Fitting a Nanobody to a Charged Patch on Riboflavin Kinase

A protein surface that mixes positive, negative and nonpolar side chains poses an awkward chemical problem. Its charged groups are already well served by water, so a binder that covers them must offer suitable partners in exchange, while also fitting against the nonpolar groups between them. The target here, riboflavin kinase from Methanobacteriaceae, presents such a surface, and the binder is a nanobody of 113 residues.

The target sequence, which may be one domain of the enzyme, is: MKFEGKVTSGLRKAGGFIQKEVYQEQYLDKLGFKPYPGTLNIKLNKGVDINIKKKYEKRLKIIEGNNELGDVYFLMASISNDKTTTNGAILFPTKTVHKFDTLEFVSEEKLRDSMKLNDDSKVVISI

The starting nanobody sequence is: EVQLVESGGGVVQPGGSLRLSCVASRITEPLGIMAWYRQTPGNQRDWLATIYSDGITSYADSVKGRFTVSRDNAKNTVYLQMNSLRPEDTALYYCRDKIYDYWGQGTLVTVSS

A model of the two together, with the target as the first chain:
């Protein structure tokens, strides 16, 4: 299923969890890649008010947290612009500050550079 | 509200085996992602194993190869088969629904001579 959105800066704290050691041990085994240490934030288009985490809850997998750090749920997905499609995952950290209409996407690559994305660039997420 | 009840705990000698059960009641949907944890006195709960909706499993290194999580969706039950038990496996064992964050009350496992 495909979801249209725009790249946004979001809150800077949203990507900081990626580098935590408890999660680092699990990335390759669970995602199949080690993510670039930053998330791409994507605001879904107006009129697409769907809770993607809840919609796909049967497909979720989990990067297990510990006593101090929460679990990170995830879905494998791809991201496209008009030129390129890149594989990655949508992350749903337990302690996110983002609303349901903002997705946190990770890839092996720094997507802003590899896909030439800026704030308000149009993208499509495929699940 | 979902209710999780663990059972099957008891006293066993080192090297022994136990099978824990976690039965869910008052459910309105099939069980999703379920996990087992354990807690020793003075410590926080430790994650042991997760079983996903599709039947895929994941284990903590401390129990990999000795413990096996499984599920029987017809009985709304999740199991933890514990083999080659050691004194350090002595703990209160909990099951947890990872989607809705429900916990059982725990079942005690004691491994001693």
């Amino acid at each position: 299923m495909k979801f249209e959105g725009k790249v946004t800066s979001g809150l800077r704290k949203a990507g900081g969890f990626i580098q935590k050691e408890v999660y680092q041990e699990q990335y390759l085994d669970k995602l199949g890649f080690k993510p670039y240490p930053g998330t791409l934030n994507i605001k879904l288009n107006k009129g697409v008010d769907i809770n993607i985490k809840k919609k796909y809850e049967k497909r979720l997998k989990i990067i297990e947290g510990n006593n101090e750090l929460g679990d990170v749920y995830f879905l494998m997905a791809s991201i496209s612009n008009d030129k390129t499609t890149t594989n990655g995952a949508i992350l749903f950290p337990t302690k996110t500050v983002h609303k349901f209409d903002t997705l946190e996407f990770v890839s092996e690559e720094k997507l802003r550079d590899s896909m030439k994305l800026n704030d308000d660039s149009k993208v499509v997420i495929s699940i | 509200e979902v209710q999780l009840v663990e059972s099957g705990g008891g006293v066993v000698q080192p090297g022994g085996s136990l099978r824990l059960s976690c039965v869910a009641s008052r459910i309105t949907e099939p069980l999703g992602i379920m996990a087992w944890y354990r807690q020793t006195p003075g410590n926080q709960r430790d994650w042991l194993a997760t079983i996903y909706s599709d039947g895929i499993t994941s284990y903590a290194d401390s129990v990999k190869g000795r413990f096996t999580v499984s599920r029987d969706n017809a009985k709304n039950t999740v199991y933890l088969q514990m083999n080659s038990l050691r004194p350090e496996d002595t703990a209160l064992y909990y099951c947890r629904d990872k989607i809705y964050d429900y916990w059982g009350q725990g079942t005690l496992v004691t491994v001693s001579s």

All structures and outcomes described here are computational predictions, not measurements, and real binding may differ. Residues are numbered sequentially along each chain, without an antibody numbering scheme.

On the target, the site includes E57 and K58 in a helix, K61, I62 and Y73 in strands, and L60, E64, N67 and D71 in loops. The nanobody meets it with its three binding loops, CDR1, CDR2 and CDR3, and part of its framework. Each mutant is made from the working design, the best so far, and is compared with it. Edited positions always belong to the binder.

The first mutant carries R96T in CDR3, where the arginine forms a salt bridge with the target's D71. It is predicted to underperform the starting design by a wide margin, and the model finds no reliable placement for it on the target. Threonine is short and uncharged, so the likely cause is the loss of a positive group that can reach the aspartate. The edit is discarded.

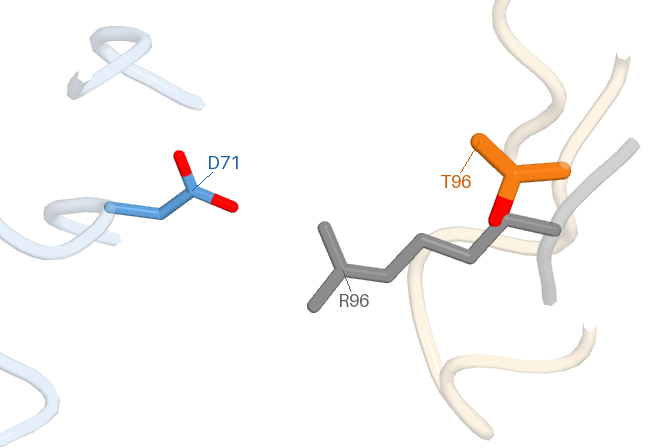
R96T beside the target's D71, with the old side chain in gray, the new one in orange and target residues in blue. Dashes in these pictures mark polar contacts in a single prediction; the discussion ignores those that don't recur across predictions.

Y52S changes a CDR2 tyrosine that lies against the target's K61 and I62 and hydrogen-bonds to the backbone of I62. Placed in the working design, it shifts predicted binding sharply for the worse, and the position of the nanobody becomes uncertain. Serine keeps a hydroxyl, but it lacks the ring that supplies packing surface and probably cannot reach the same partner. The tyrosine stays.

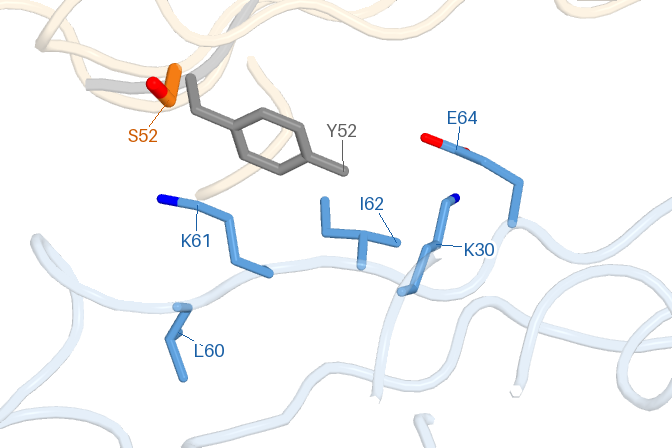
Y52S overlaid on the earlier design's pose, near the target's K61 and I62.

I56T, also in CDR2, replaces an isoleucine that only grazes the target's K61. The computed verdict is improved binding. T56 now makes a hydrogen bond to K61. Threonine is branched like isoleucine but carries an oxygen that can accept a hydrogen bond, which plausibly makes it a better neighbor for a lysine. This mutant becomes the working design.

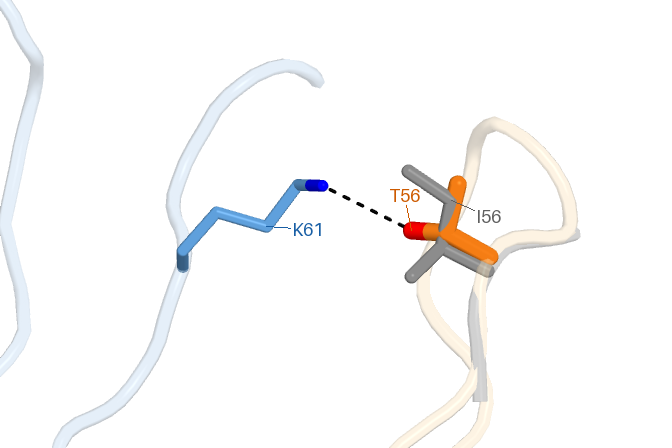
I56T next to the target's K61.

Y52F removes just the hydroxyl from the tyrosine that packs against the target's K61 and I62 and bonds to the I62 backbone. The edit is expected to make the nanobody bind far worse, and no dependable model of the complex emerges. Because the ring is still present, the result points to the hydroxyl and its hydrogen bond as an important anchor. Y52 is retained.

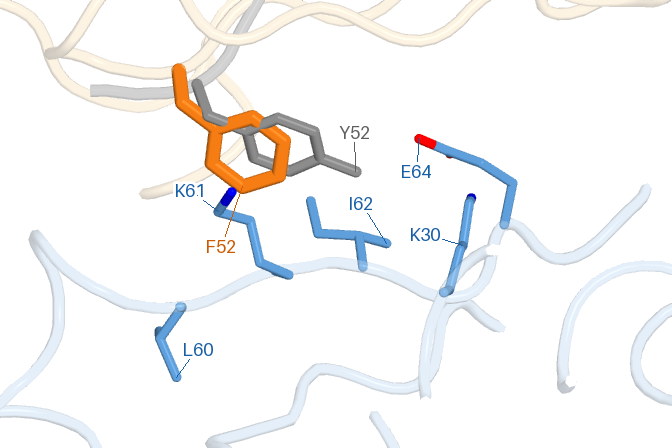
Y52F superimposed on the earlier pose, with the target's K61 and I62 among the residues drawn.

Y52L exchanges the same tyrosine, with its contacts to the target's K61 and I62, for a branched aliphatic residue. In predicted binding, this mutant is greatly inferior to the working design, and it too cannot be placed with confidence. Leucine offers neither a flat ring nor a hydrogen-bond donor, and nonpolar bulk alone appears insufficient. The edit is dropped.

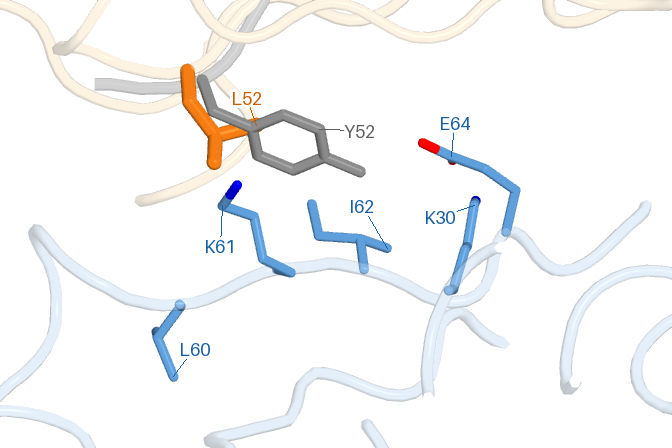
Y52L set onto the earlier pose, facing the target's K61 and I62.

I99H alters a CDR3 isoleucine that packs against the target's E57. Modelled engagement of the target wanes. The histidine only brushes E57 and Y73, and two contacts disappear elsewhere: the binder's I33 leaves the target's L60, and the binder's S53 leaves K58. Although E57 is charged, its side chain has a nonpolar stem, which an aliphatic residue may fit better than a flat, polar ring does. The working design is unchanged.

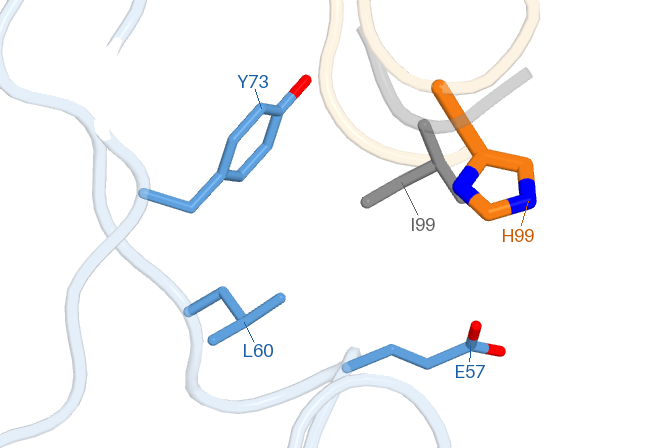
I99H among the target's E57, L60 and Y73.

K98L replaces a CDR3 lysine with several roles. It packs against the target's I62, forms salt bridges with both E64 and D71, and makes a backbone hydrogen bond to Y73. The mutant is predicted to fall far short of the working design, and it has no well-defined position on the target. Leucine could in principle preserve the packing and the backbone bond, so the missing positive charge is the likeliest explanation. K98 is kept.

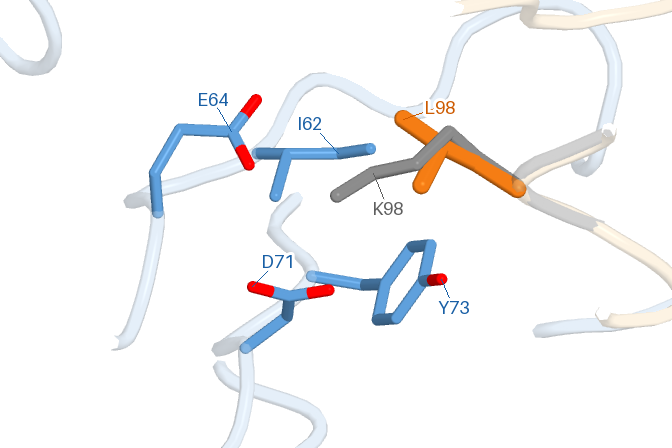
K98L laid onto the earlier pose, with the target's I62, E64, D71 and Y73.

I99L swaps the isoleucine resting on the target's E57 for its isomer. This edit shifts predicted binding favorably. L99 still packs against E57, while in the framework the binder's Q44 regains a hydrogen bond to the target's N67 that was also present at the start. Moving the side chain's branch point may let the nanobody settle a little differently, but the local contacts do not explain the gain. I99L is carried forward.

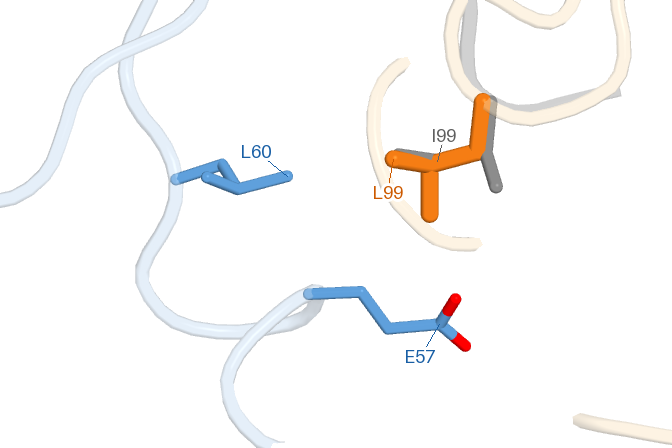
I99L near the target's E57 and L60.

E29D shortens a CDR1 glutamate that sits close to a like charge, the target's E57. The computed verdict is essentially unchanged binding. D29 has no persistent contact with the target. Drawing two negative charges apart might seem helpful, but their repulsion may have been weak to begin with, as it often is when water screens them. The working design keeps E29.

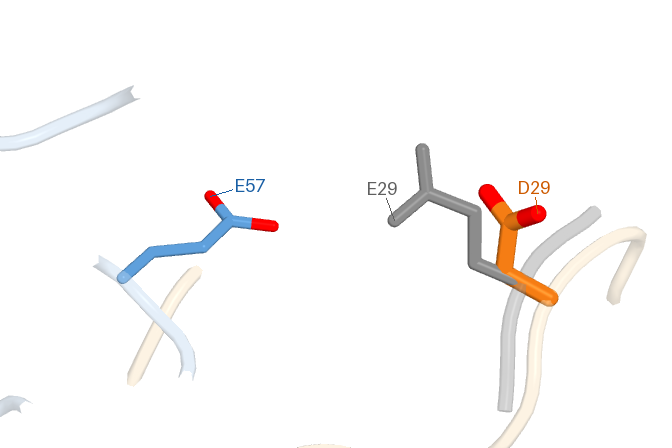
E29D and the target's E57.

The next mutant combines Y52L, K98G and Y100R. On the target, the old tyrosine at 52 contacts K61 and I62, the lysine contacts I62, E64, D71 and Y73, and the CDR3 tyrosine at 100 hydrogen-bonds to E57. Together the edits are expected to make binding much worse, and the model cannot settle on a complex. Y52L was already very damaging alone, and glycine removes the lysine's salt bridges, so little can be learned about Y100R. None of the three is kept.

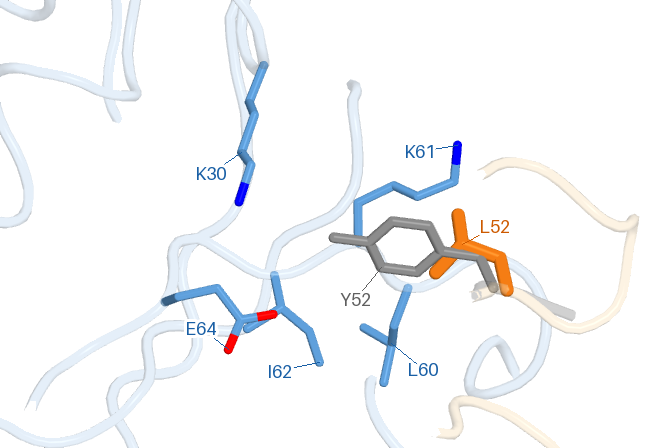
Y52L from the triple mutant, overlaid on the earlier pose near the target's K61 and I62.

Another mutant combines P30I, D54S and Y100R. The CDR1 proline makes only glancing contact with the target's K58, the CDR2 aspartate forms a salt bridge with K61, and the tyrosine bonds to E57. For binding, the combination is predicted to be far inferior to the working design, again without a trustworthy placement. Losing the salt bridge, freeing the backbone from proline and introducing an arginine could each contribute, and their effects cannot be separated. All three are set aside.

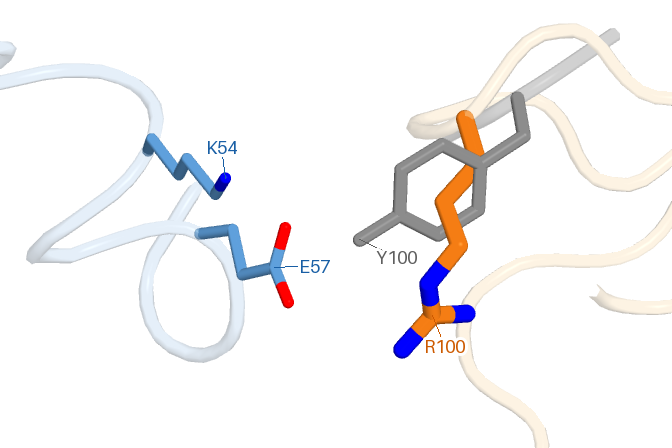
Y100R from this mutant, with the target's K54 and E57.

S53D puts a negative charge in place of a CDR2 serine that packs against the target's K58. Computed engagement of the target weakens. The aspartate makes no salt bridge with K58 and is barely in contact with it. An opposite charge helps only if the geometry lets the two groups pair, and the target's neighboring E57 may also make an acid unwelcome. The edit is not adopted.

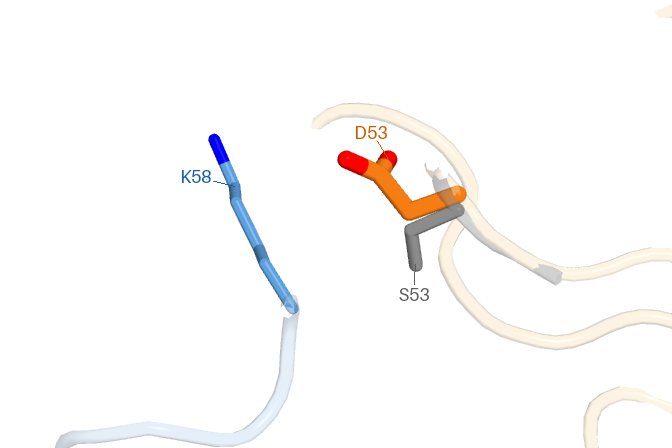
S53D beside the target's K58.

L31I changes a CDR1 leucine that has no lasting contact with the target. The mutant roughly matches the working design in predicted binding. I31 makes no lasting contact either, and a conservative exchange away from the contact surface presumably has little to act on. The working design stays as it is.

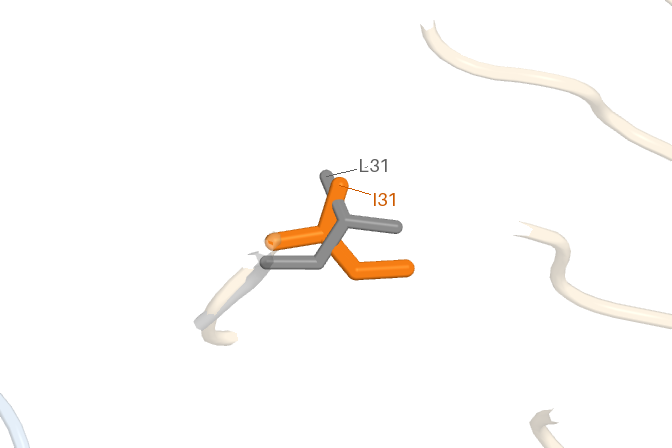
L31I, with no target residue close enough to be drawn.

L31I then appears together with S53Y and Y100N. Before these edits, the leucine is clear of the target, the serine lies against its K58, and the tyrosine hydrogen-bonds to its E57. Placed in the working design, the three shift predicted binding for the better. Y53 packs against both E57 and K58, while I31 and N100 make no steady contact. Elsewhere, the binder's L99 adds packing on the target's Y73, and the binder's I33 loses its contacts with L60 and I62.

A tyrosine ring lying across the stems of two long charged side chains is an attractive explanation, and L31I did little alone. However, neither S53Y nor Y100N is tested singly, so the gain belongs to the combination. It does suggest that the hydrogen bond from position 100 is dispensable in this setting. All three edits enter the working design.

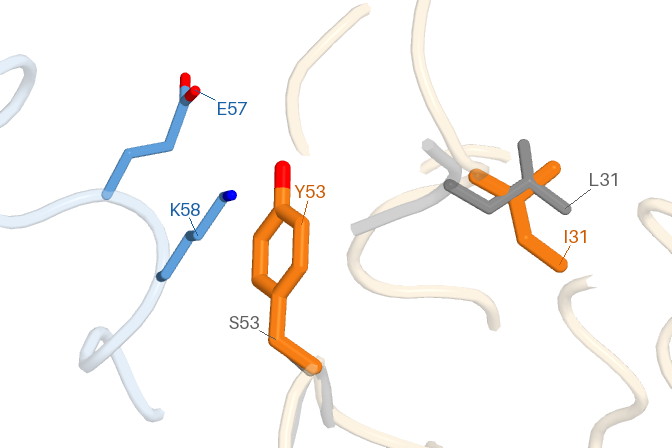
S53Y and L31I from the triple mutant, with the target's E57 and K58.

L99I restores the original residue where leucine now packs against the target's E57 and Y73. The computed verdict is binding about the same as before. I99 keeps the contact with E57 but not with Y73. Meanwhile, the binder's I33 recovers its packing on the target's L60 and I62, and the binder's Y53 gains a hydrogen bond to E57. These changes may offset one another, and the earlier advantage of leucine seems to depend on its surroundings. L99 remains.

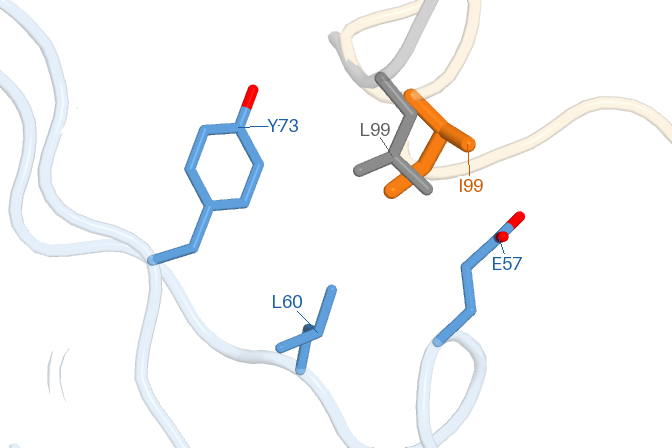
L99I among the target's E57, L60 and Y73.

K98Y puts an aromatic residue in place of the lysine that bridges the target's E64 and D71, packs on I62 and bonds through its backbone to Y73. The edit is predicted to make the nanobody bind far worse. Y98 retains the I62 packing and the backbone bond and makes a hydrogen bond to E64, and the binder's I33 regains contact with I62. Both salt bridges are gone, however. As with leucine, the inference is that a neutral side chain cannot substitute for a positive charge beside two carboxylates. The lysine stays.

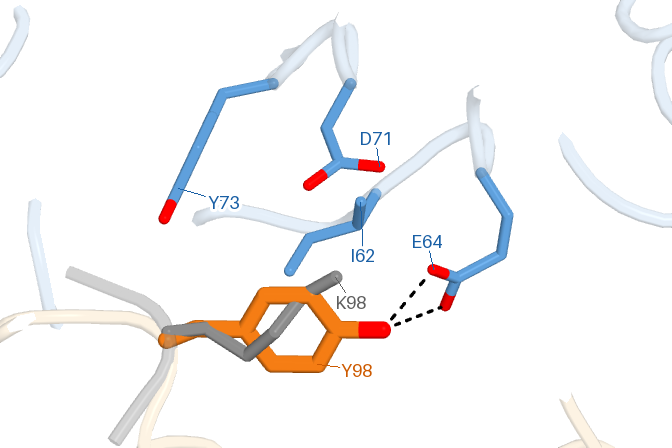
K98Y with the target's I62, E64, D71 and Y73.

Y52F is now made in the present working design, where the tyrosine still packs against the target's K61 and I62 and bonds to the I62 backbone. In predicted binding, the mutant is inferior, though less severely than when this edit was made earlier. F52 preserves the packing on both residues and loses the hydrogen bond, which supports the view that the hydroxyl itself matters. The edits adopted in the meantime may help hold the complex together without it. Y52 is retained.

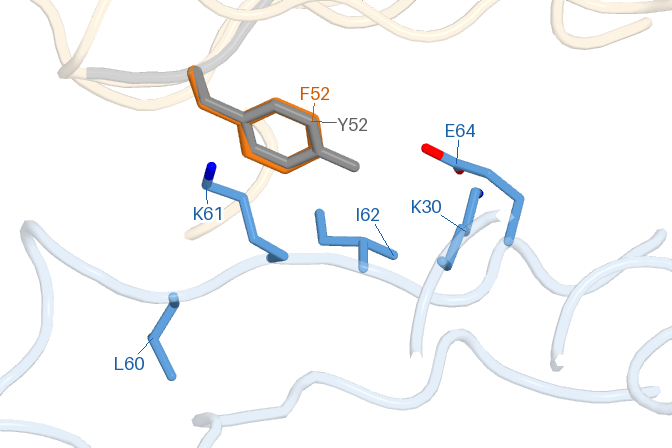
Y52F overlay-free close-up, showing the target's K61 and I62 and their neighbors.

The best design overall carries L31I, S53Y, I56T, I99L and Y100N. It is predicted to bind far better than the starting nanobody, and its interface is modelled with confidence.

Its sequence is: EVQLVESGGGVVQPGGSLRLSCVASRITEPIGIMAWYRQTPGNQRDWLATIYYDGTTSYADSVKGRFTVSRDNAKNTVYLQMNSLRPEDTALYYCRDKLNDYWGQGTLVTVSS

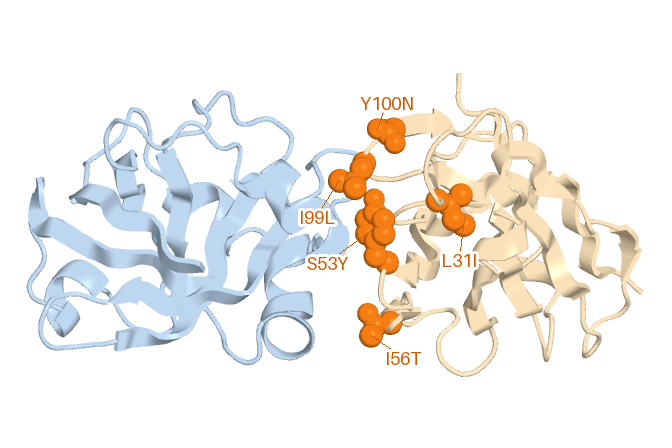
The whole final complex, with the target in pale blue, the binder in pale orange and side chains that differ from the start as orange spheres.

For this target, the predictions favor a binder built around positive charge in CDR3 and a tyrosine in CDR2. The binder's R96 pairs with the target's D71, and its K98 with both E64 and D71. Its Y52 supplies a ring against K61 and I62 and a hydroxyl for the I62 backbone. Around these, the target's K61 is met by polar partners, the binder's D54 and T56. The binder's W47 and T50 hydrogen-bond to E64, and its Q44 to N67, although these three are never varied.

Along the target's E57 and K58, the predictions lean toward packing: leucine or isoleucine at binder position 99 and, with the caution that it arrives alongside other edits, tyrosine at 53. Binder positions 29 and 31 tolerate the conservative changes tried. What the predictions disfavor is histidine at 99, aspartate at 53, and above all removing the positive charge at 96 or 98 or replacing the tyrosine at 52.